Scientist: The target is the HTH-type transcriptional repressor AseR from Anaerohalosphaera lusitana.

Target sequence: MLRALGDEGRVRVVLALAEHGELCACQIVELVGLAGSTVSKHLSVLKNAGLVERRKKGRWIHYSFSCGEYGSIVMGYLKHWLDEDEQIVADREKMNEILREDPEIVCRRQKRN

Starting minibinder sequence: EGALRLFVRLARAFSDGESPREFHRALIRFIRVRFADHPEFMRLVDRVSDRPDDPAGIANLEILAEAFSSERDNIRARGMAALIRLHLRRIRQ

Computed backbone of the complex, before any changes:
């Protein structure tokens, strides 16, 4: 588990999913501002570590935070250790903006380019 | 240095097969950042910070873990106790 969290991008993703429970892959890409292929690799690492689960909902891929014992430890401790970090605060604010749009709109916008 | 980067260093030190010494240093630095405003914890941390393989240092690390776990209303402290105990298990192997 700690191995999966040895990257700033992966910590940012897992904390966003822990906060919101489930996000589409497009919303995650929009949040972190990394290449889609990089985000896909991060999500695969997190999934293989048992921190997130992948689920197809219609035509789009969604990820949810795992609520197992290990996920509960992440939720209970890491979130509080990092809650004042400048990047984590910025991510929370940006995710609130992203969540005002329908996930379909976010995903279609990313596909146009 | 922000808490996100310090935590990532801690996680990398654990995962890259680094010696317990590197994880120990990262852990102590993370504790100092997160609990700088708690003089009692800082006094206990000071007794641990330079020698992870010293028997006195291990005993002091156990005392620090117990102090953290005794904090009923401080979730950051309870989580830190868990992390210290993980480190202690690794040292003893």
């Amino acid at each position: 588990m700690l191995r999966a969290l040895g990257d700033e991008g992966r910590v940012r993703v897992v904390l966003a999913l822990a906060e919101h429970g489930e996000l589409c892959a497009c919303q995650i890409v929009e949040l972190v501002g990394l290449a889609g292929s990089t985000v896909s690799k991060h999500l695969s690492v997190l999934k293989n570590a048992g921190l997130v689960e992948r689920r197809k909902k219609g035509r789009w891929i969604h990820y949810s935070f795992s609520c197992g014992e290990y996920g509960s430890i992440v939720m209970g401790y890491l979130k509080h250790w990092l809650d004042e970090d400048e990047q984590i605060v910025a991510d929370r604010e940006k995710m609130n903006e992203i969540l005002r749009e329908d996930p379909e709109i976010v995903c279609r916008r990313q596909k146009r380019n | 240095e922000g808490a996100l980067r310090l935590f990532v260093r801690l996680a990398r030190a654990f995962s890259d097969g680094e010696s317990p010494r590197e994880f120990h240093r990262a852990l102590i630095r993370f504790i100092r950042v997160r609990f700088a405003d708690h003089p009692e914890f800082m006094r206990l941390v000071d007794r641990v910070s330079d020698r992870p393989d010293d028997p006195a240092g291990i005993a002091n690390l156990e005392i620090l873990a117990e102090a953290f776990s005794s904090e009923r209303d401080n979730i950051r402290a309870r989580g830190m106790a868990a992390l210290i105990r993980l480190h202690l298990r690794r040292i003893r192997q």

Colleague: All structures and binding changes here are computed predictions, not laboratory measurements.

Scientist: The first candidate changes the binder by V8N/R12Q/R76I/G79V. What do the original residues touch?

Colleague: In helix 1, V8 rests on target G6, D7 and E8, and R12 on G6. In helix 5, R76 grips target H80 and W81 and forms a salt bridge with D83, while G79 grazes Y77 and W81. The candidate is predicted to bind far more weakly, with no reliable placement on the target. Losing R76's polar bonds may matter, but the changes cannot be separated.

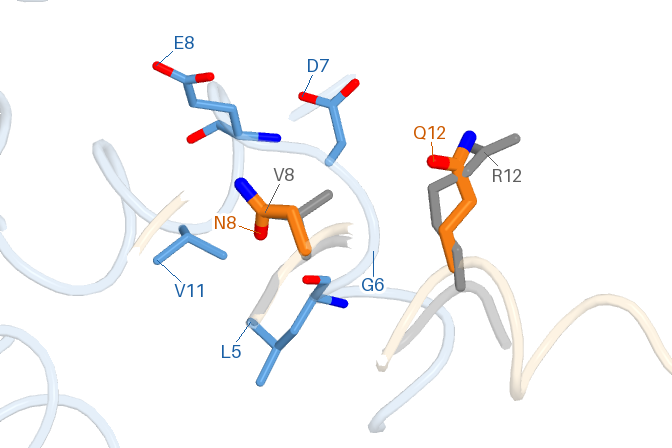
V8N and R12Q near target G6, D7 and E8, with old side chains gray, new ones orange and target residues blue. Here and below, any dashes link polar atoms that lie close in one sampled model; the text counts only contacts that most of the models share.

Scientist: What about A82F, in helix 5?

Colleague: A82 has no lasting target contact. Predicted binding is essentially unchanged, so the parent sequence stays. The phenylalanine reaches target Y70, V74 and Y77, but binder L4, A11 and I75 each lose some packing, possibly offsetting that gain.

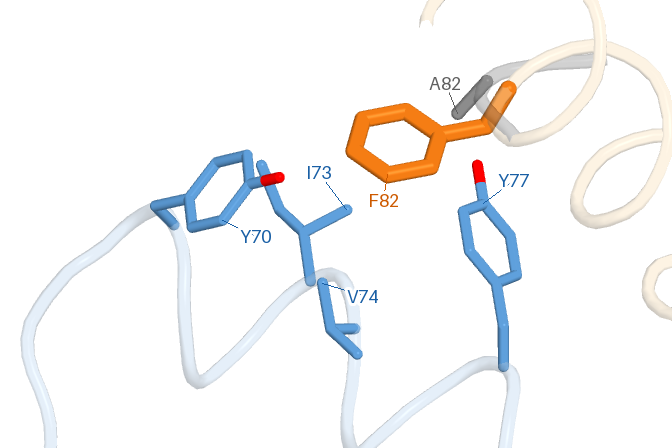
A82F with target Y70, I73, V74 and Y77.

Scientist: And V8T alone, against target G6, D7 and E8?

Colleague: It makes little difference to predicted binding and is not kept. Threonine touches the same residues, probably because it shares valine's branched shape, and this partly polar patch can accommodate a hydroxyl.

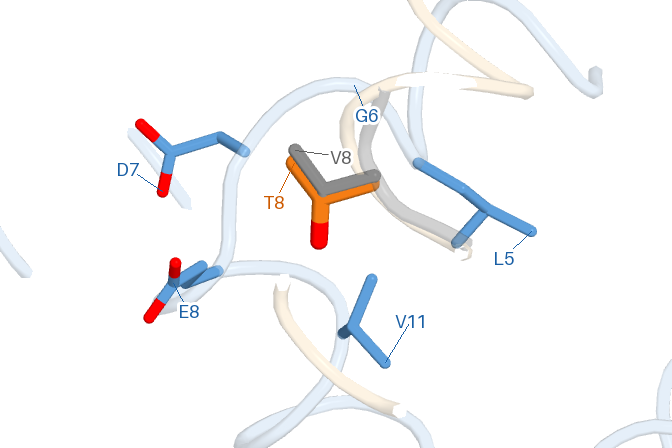
V8T beside target G6, D7 and E8.

Scientist: How does A3Y/L4I/A11F/R76L fare?

Colleague: Binder A3 and L4 make backbone hydrogen bonds to target D85, and L4 also nestles among E8, V11, R12, D85 and Q87. Binder A11 touches target L2, and R76 holds H80, W81 and D83. The set is predicted to destabilize the complex severely, leaving its arrangement uncertain. Crowding along helix 1 and the missing arginine are both plausible causes.

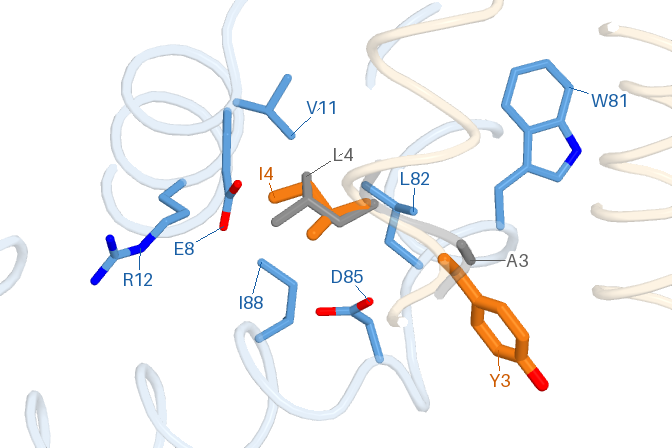
L4I and A3Y near target E8, V11, R12 and D85.

Scientist: Next is L4V/A11K/F14L/I75V.

Colleague: Besides the contacts of L4 and A11, this involves binder F14, on target L2, and I75, on target G76, Y77 and H80. Predicted binding is sharply reduced, and no dependable binding mode emerges. Shortening hydrophobic side chains while putting a charge beside a target leucine may disrupt too much packing.

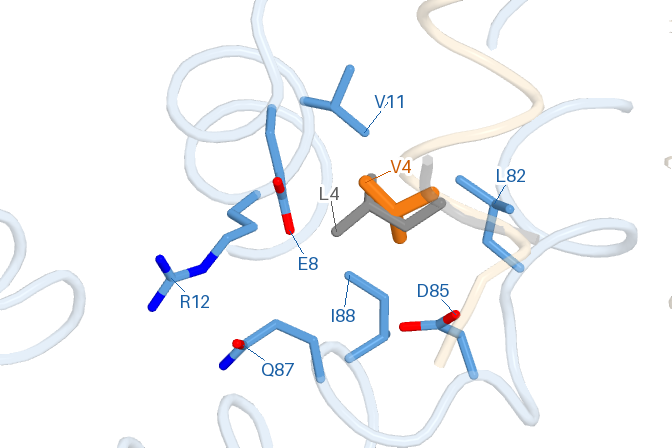
L4V among target E8, V11, R12, D85 and Q87.

Scientist: What does A11Q do by itself, where alanine meets target L2?

Colleague: It is predicted to bind more weakly. Glutamine lies against target L5 instead, and binder I75 slips off target G76. A longer, polar side chain seems a poor fit beside these leucines.

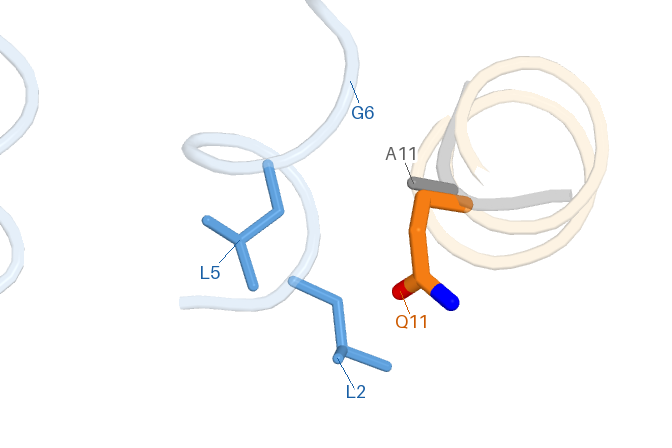
A11Q with target L2, L5 and G6.

Scientist: Take F7H/A11I/F23M/R34H.

Colleague: Binder F7 sits in a hydrophobic patch of target L2, L5, V11, L78 and W81, with A11 nearby on L2. In helix 2, F23 has no steady contact, while R34 packs against target W81, hydrogen bonds to its backbone and pairs with E84. The prediction is much weaker binding. H7 touches only L78, H34 keeps only the W81 packing, and R76 loses its salt bridge. New contacts, including I11 on target L5 and G6, apparently cannot compensate.

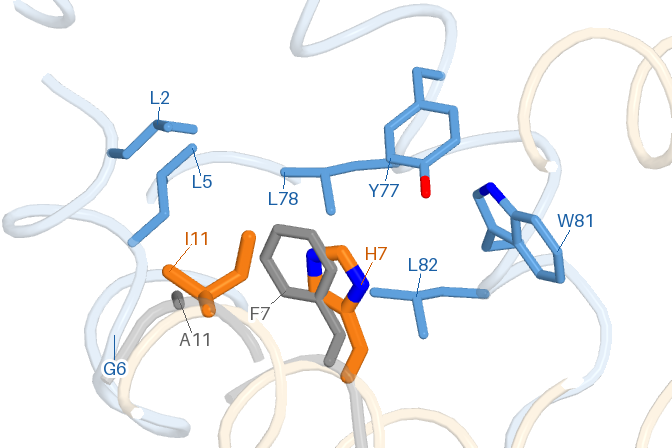
F7H and A11I near target L2, L5, L78 and W81.

Scientist: And R5L/F7V/F23V/L86F?

Colleague: Binder R5 forms a salt bridge with target E8, F7 fills the hydrophobic patch, F23 stays clear of the target and L86 brushes its L2. Predicted binding holds about level, and the parent sequence stays. The salt bridge disappears, and V7 contacts target L78 and L82. So neither that bridge nor a ring at position 7 looks essential, at least in this combination.

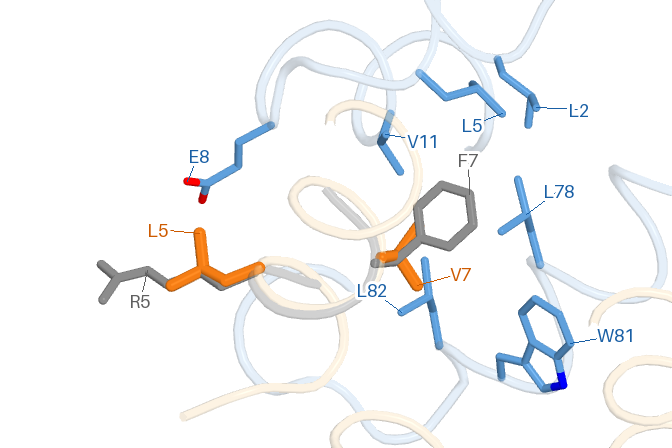
F7V and R5L near target E8, L78, W81 and L82.

Scientist: What happens with L4D/R78L?

Colleague: Binder L4 is tucked against target E8, V11, R12, D85 and Q87, whereas R78 only skims Y77. The pair is predicted to destabilize the complex greatly, and the binder has no trustworthy position. Aspartate is the likelier culprit, since it trades hydrophobic packing for a negative charge near acidic residues, though it is not tested alone.

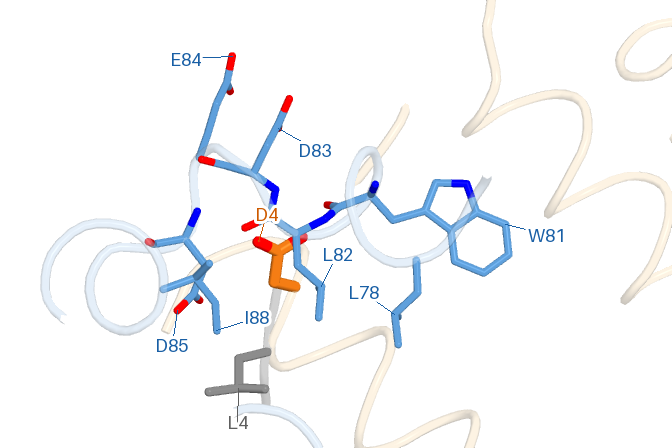
L4D laid onto the parent sequence's pose, near target L82, D83, E84 and D85.

Scientist: How about F14L/L86A?

Colleague: Binder F14 leans on target L2, which L86 hardly reaches. Predicted binding is about the same, so neither change is adopted. L14 still meets L2, and A86 has no steady contact. A smaller hydrophobic residue seems sufficient at position 14.

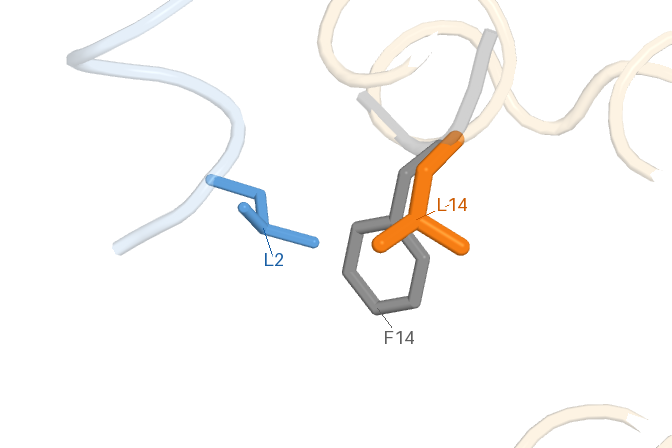
F14L beside target L2.

Scientist: Now F7R/R76L.

Colleague: F7 occupies the target's hydrophobic patch, and R76 bonds to target H80, W81 and D83. This candidate is predicted to bind much more weakly, without a credible docked structure. It puts a charge among nonpolar residues and removes one that pairs with an aspartate, and either could be responsible.

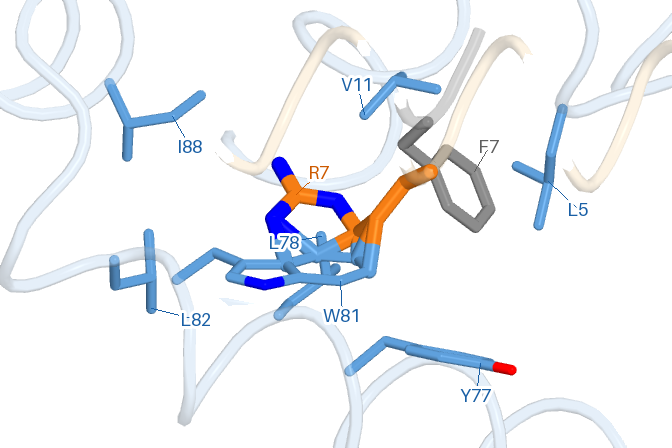
F7R with target L5, V11, L78 and W81.

Scientist: What of A11S/F30Y/M80I/L86V?

Colleague: Binder A11 and, marginally, L86 touch target L2, while F30 and M80 press on target W81. Predicted binding falls steeply, and the complex cannot be modelled with confidence. The changes look mild, but the fit around W81 may be sensitive to shape. No single cause is isolated.

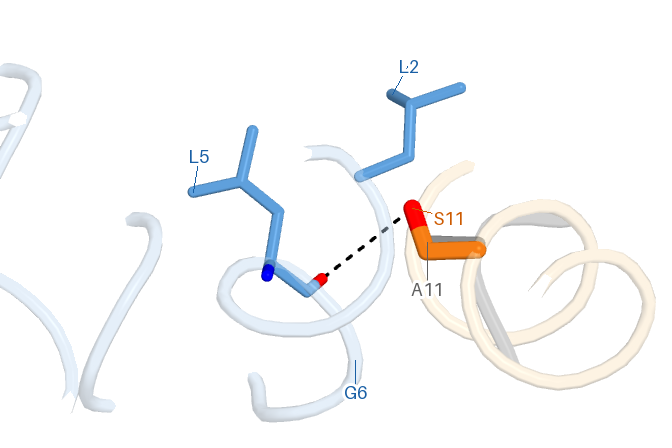
A11S near target L2, L5 and G6.

Scientist: Then F7Y/I75Q/R76G/M80E?

Colleague: F7 lies in the hydrophobic patch, while I75, R76 and M80 together cover target G76, Y77, H80, W81 and D83. Predicted binding is reduced. Y7 retains phenylalanine's contacts and E80 hydrogen bonds to W81, but Q75 and G76 of the binder scarcely reach the target. That points to a loosened helix 5 as the likely cost.

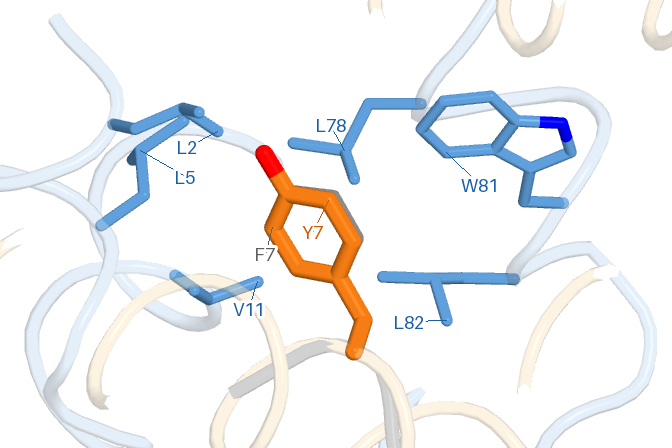
F7Y among target L2, L5, V11, L78 and W81.

Scientist: And A11E, in place of the alanine on target L2?

Colleague: The change is predicted to destabilize the complex. Glutamate touches target L2 and L5 and hydrogen bonds to the R3 backbone, yet binder F7 loses target L5, and L4 and I75 also lose some packing. As with glutamine, a long polar side chain appears to disturb the surrounding fit.

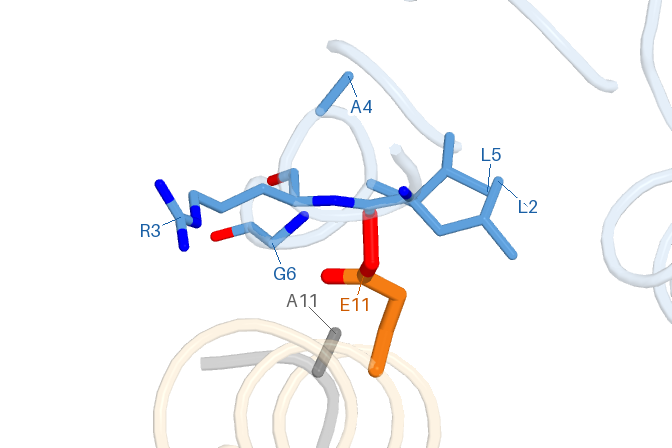
A11E with target L2, R3, L5 and G6.

Scientist: What does G57L/A82F give?

Colleague: Neither G57, in helix 4, nor A82 has a steady target contact. The candidate is predicted to bind more tightly and becomes the parent sequence. F82 again lies on target Y70, V74 and Y77, and binder S15 gains a backbone hydrogen bond to target R3. Since A82F alone is neutral, G57L seems to contribute, alone or in partnership. L57 stays off the target, so it may act by steadying the binder's helix.

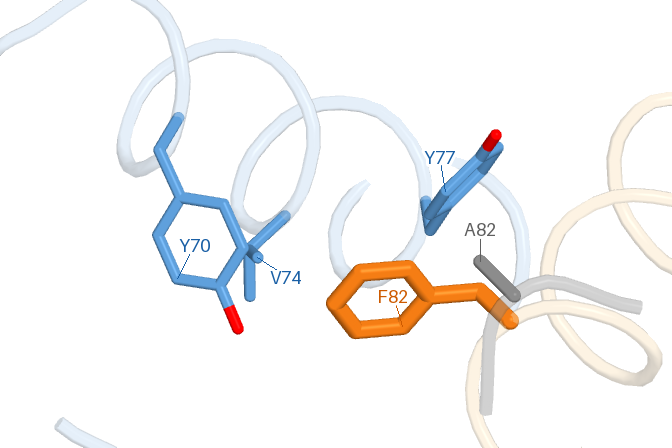
A82F against target Y70, V74 and Y77.

Scientist: On that parent sequence, what about E1P/L10V/V45A/R78Q?

Colleague: Of these binder residues, only R78 touches the target, lightly at Y77. Predicted binding is improved, and the whole set is carried forward. Q78 still just grazes Y77 and the others remain out of contact, so the contacts do not explain the gain.

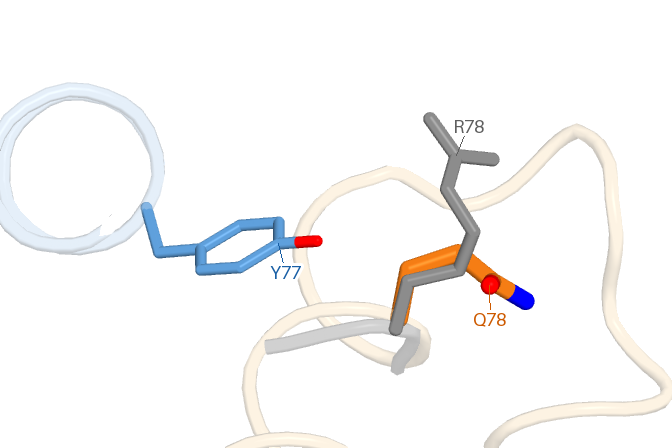
R78Q beside target Y77.

Scientist: And adding H87Y?

Colleague: H87, in helix 5, has no persistent target contact. The change is predicted to stabilize the complex and joins the parent sequence. Tyrosine makes no steady contact either. Binder F82 loses target V74, and binder R90 approaches the like-charged target R3. Neither accounts for the benefit, which may arise within the binder.

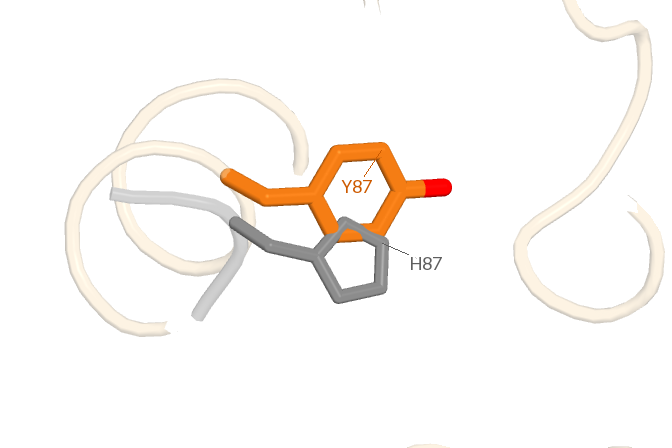
H87Y, with no target residue close enough to be drawn.

Scientist: How does I28T/E40R/F68M/F82A compare?

Colleague: Binder I28, E40 and F68 have no steady target contacts, while F82 now rests on target Y70, I73 and Y77. Predicted binding is greatly reduced, so the parent sequence stands. A82 barely reaches Y77, and binder A11 loses its contact with target L5. Removing the ring may contribute, but I28T and F68M could also unsettle the binder's fold.

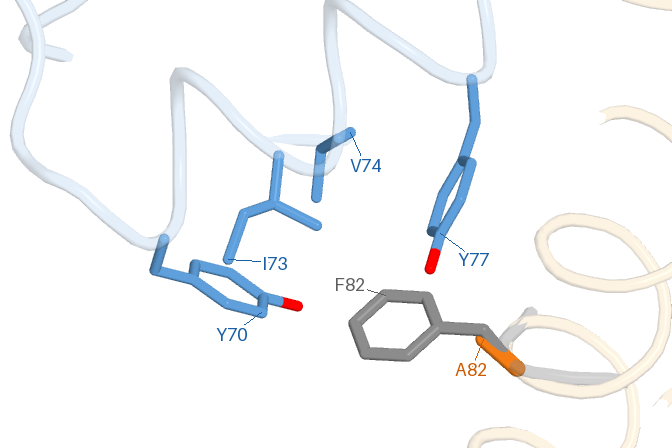
F82A with target Y70, I73, V74 and Y77.

Scientist: Which design is best overall?

Colleague: The one carrying E1P/L10V/V45A/G57L/R78Q/A82F/H87Y. It is predicted to bind far more tightly than the start, with a confidently modelled interface.

Final sequence: PGALRLFVRVARAFSDGESPREFHRALIRFIRVRFADHPEFMRLADRVSDRPDDPALIANLEILAEAFSSERDNIRAQGMAFLIRLYLRRIRQ

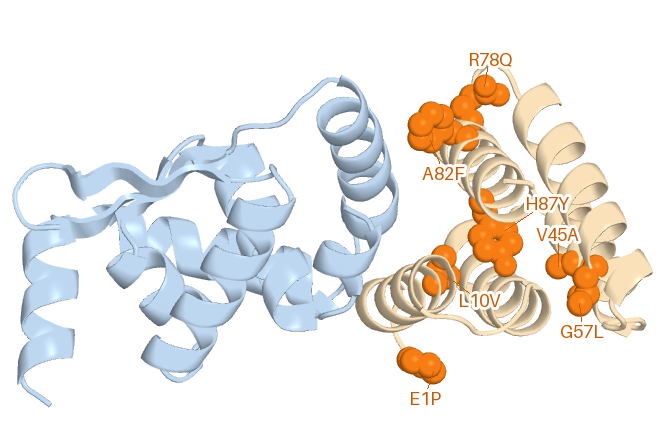
The final complex, with the target pale blue, the binder pale orange and side chains that differ from the start as orange spheres.

Scientist: So what does this target want from a binder?

Colleague: The predictions favor two adjoining areas of contact. Along binder helix 1, they favor leucine at 4 against target E8, V11 and R12, with backbone bonds to D85, and an uncharged, largely hydrophobic residue at 7 facing the patch around L78. Valine or threonine suits position 8, small alanine suits 11, and phenylalanine or leucine at 14 covers target L2. In the final model, binder S15 and D16 add polar bonds to target R3.

The other area centers on target W81, surrounded by binder F30, R34, R76, M80 and L83. The predictions favor keeping both arginines, which hydrogen bond to the target backbone, with R76 also pairing with D83. Hydrophobic I75 and aromatic F82 extend the contact over target Y77, although F82 alone brings no predicted gain.

They disfavor long polar side chains at 11 and, less certainly because those changes come in groups, a charge at 4 or 7 and the loss of R76. Positions off the interface also deserve attention, since every predicted improvement includes a change that makes no steady contact with the target.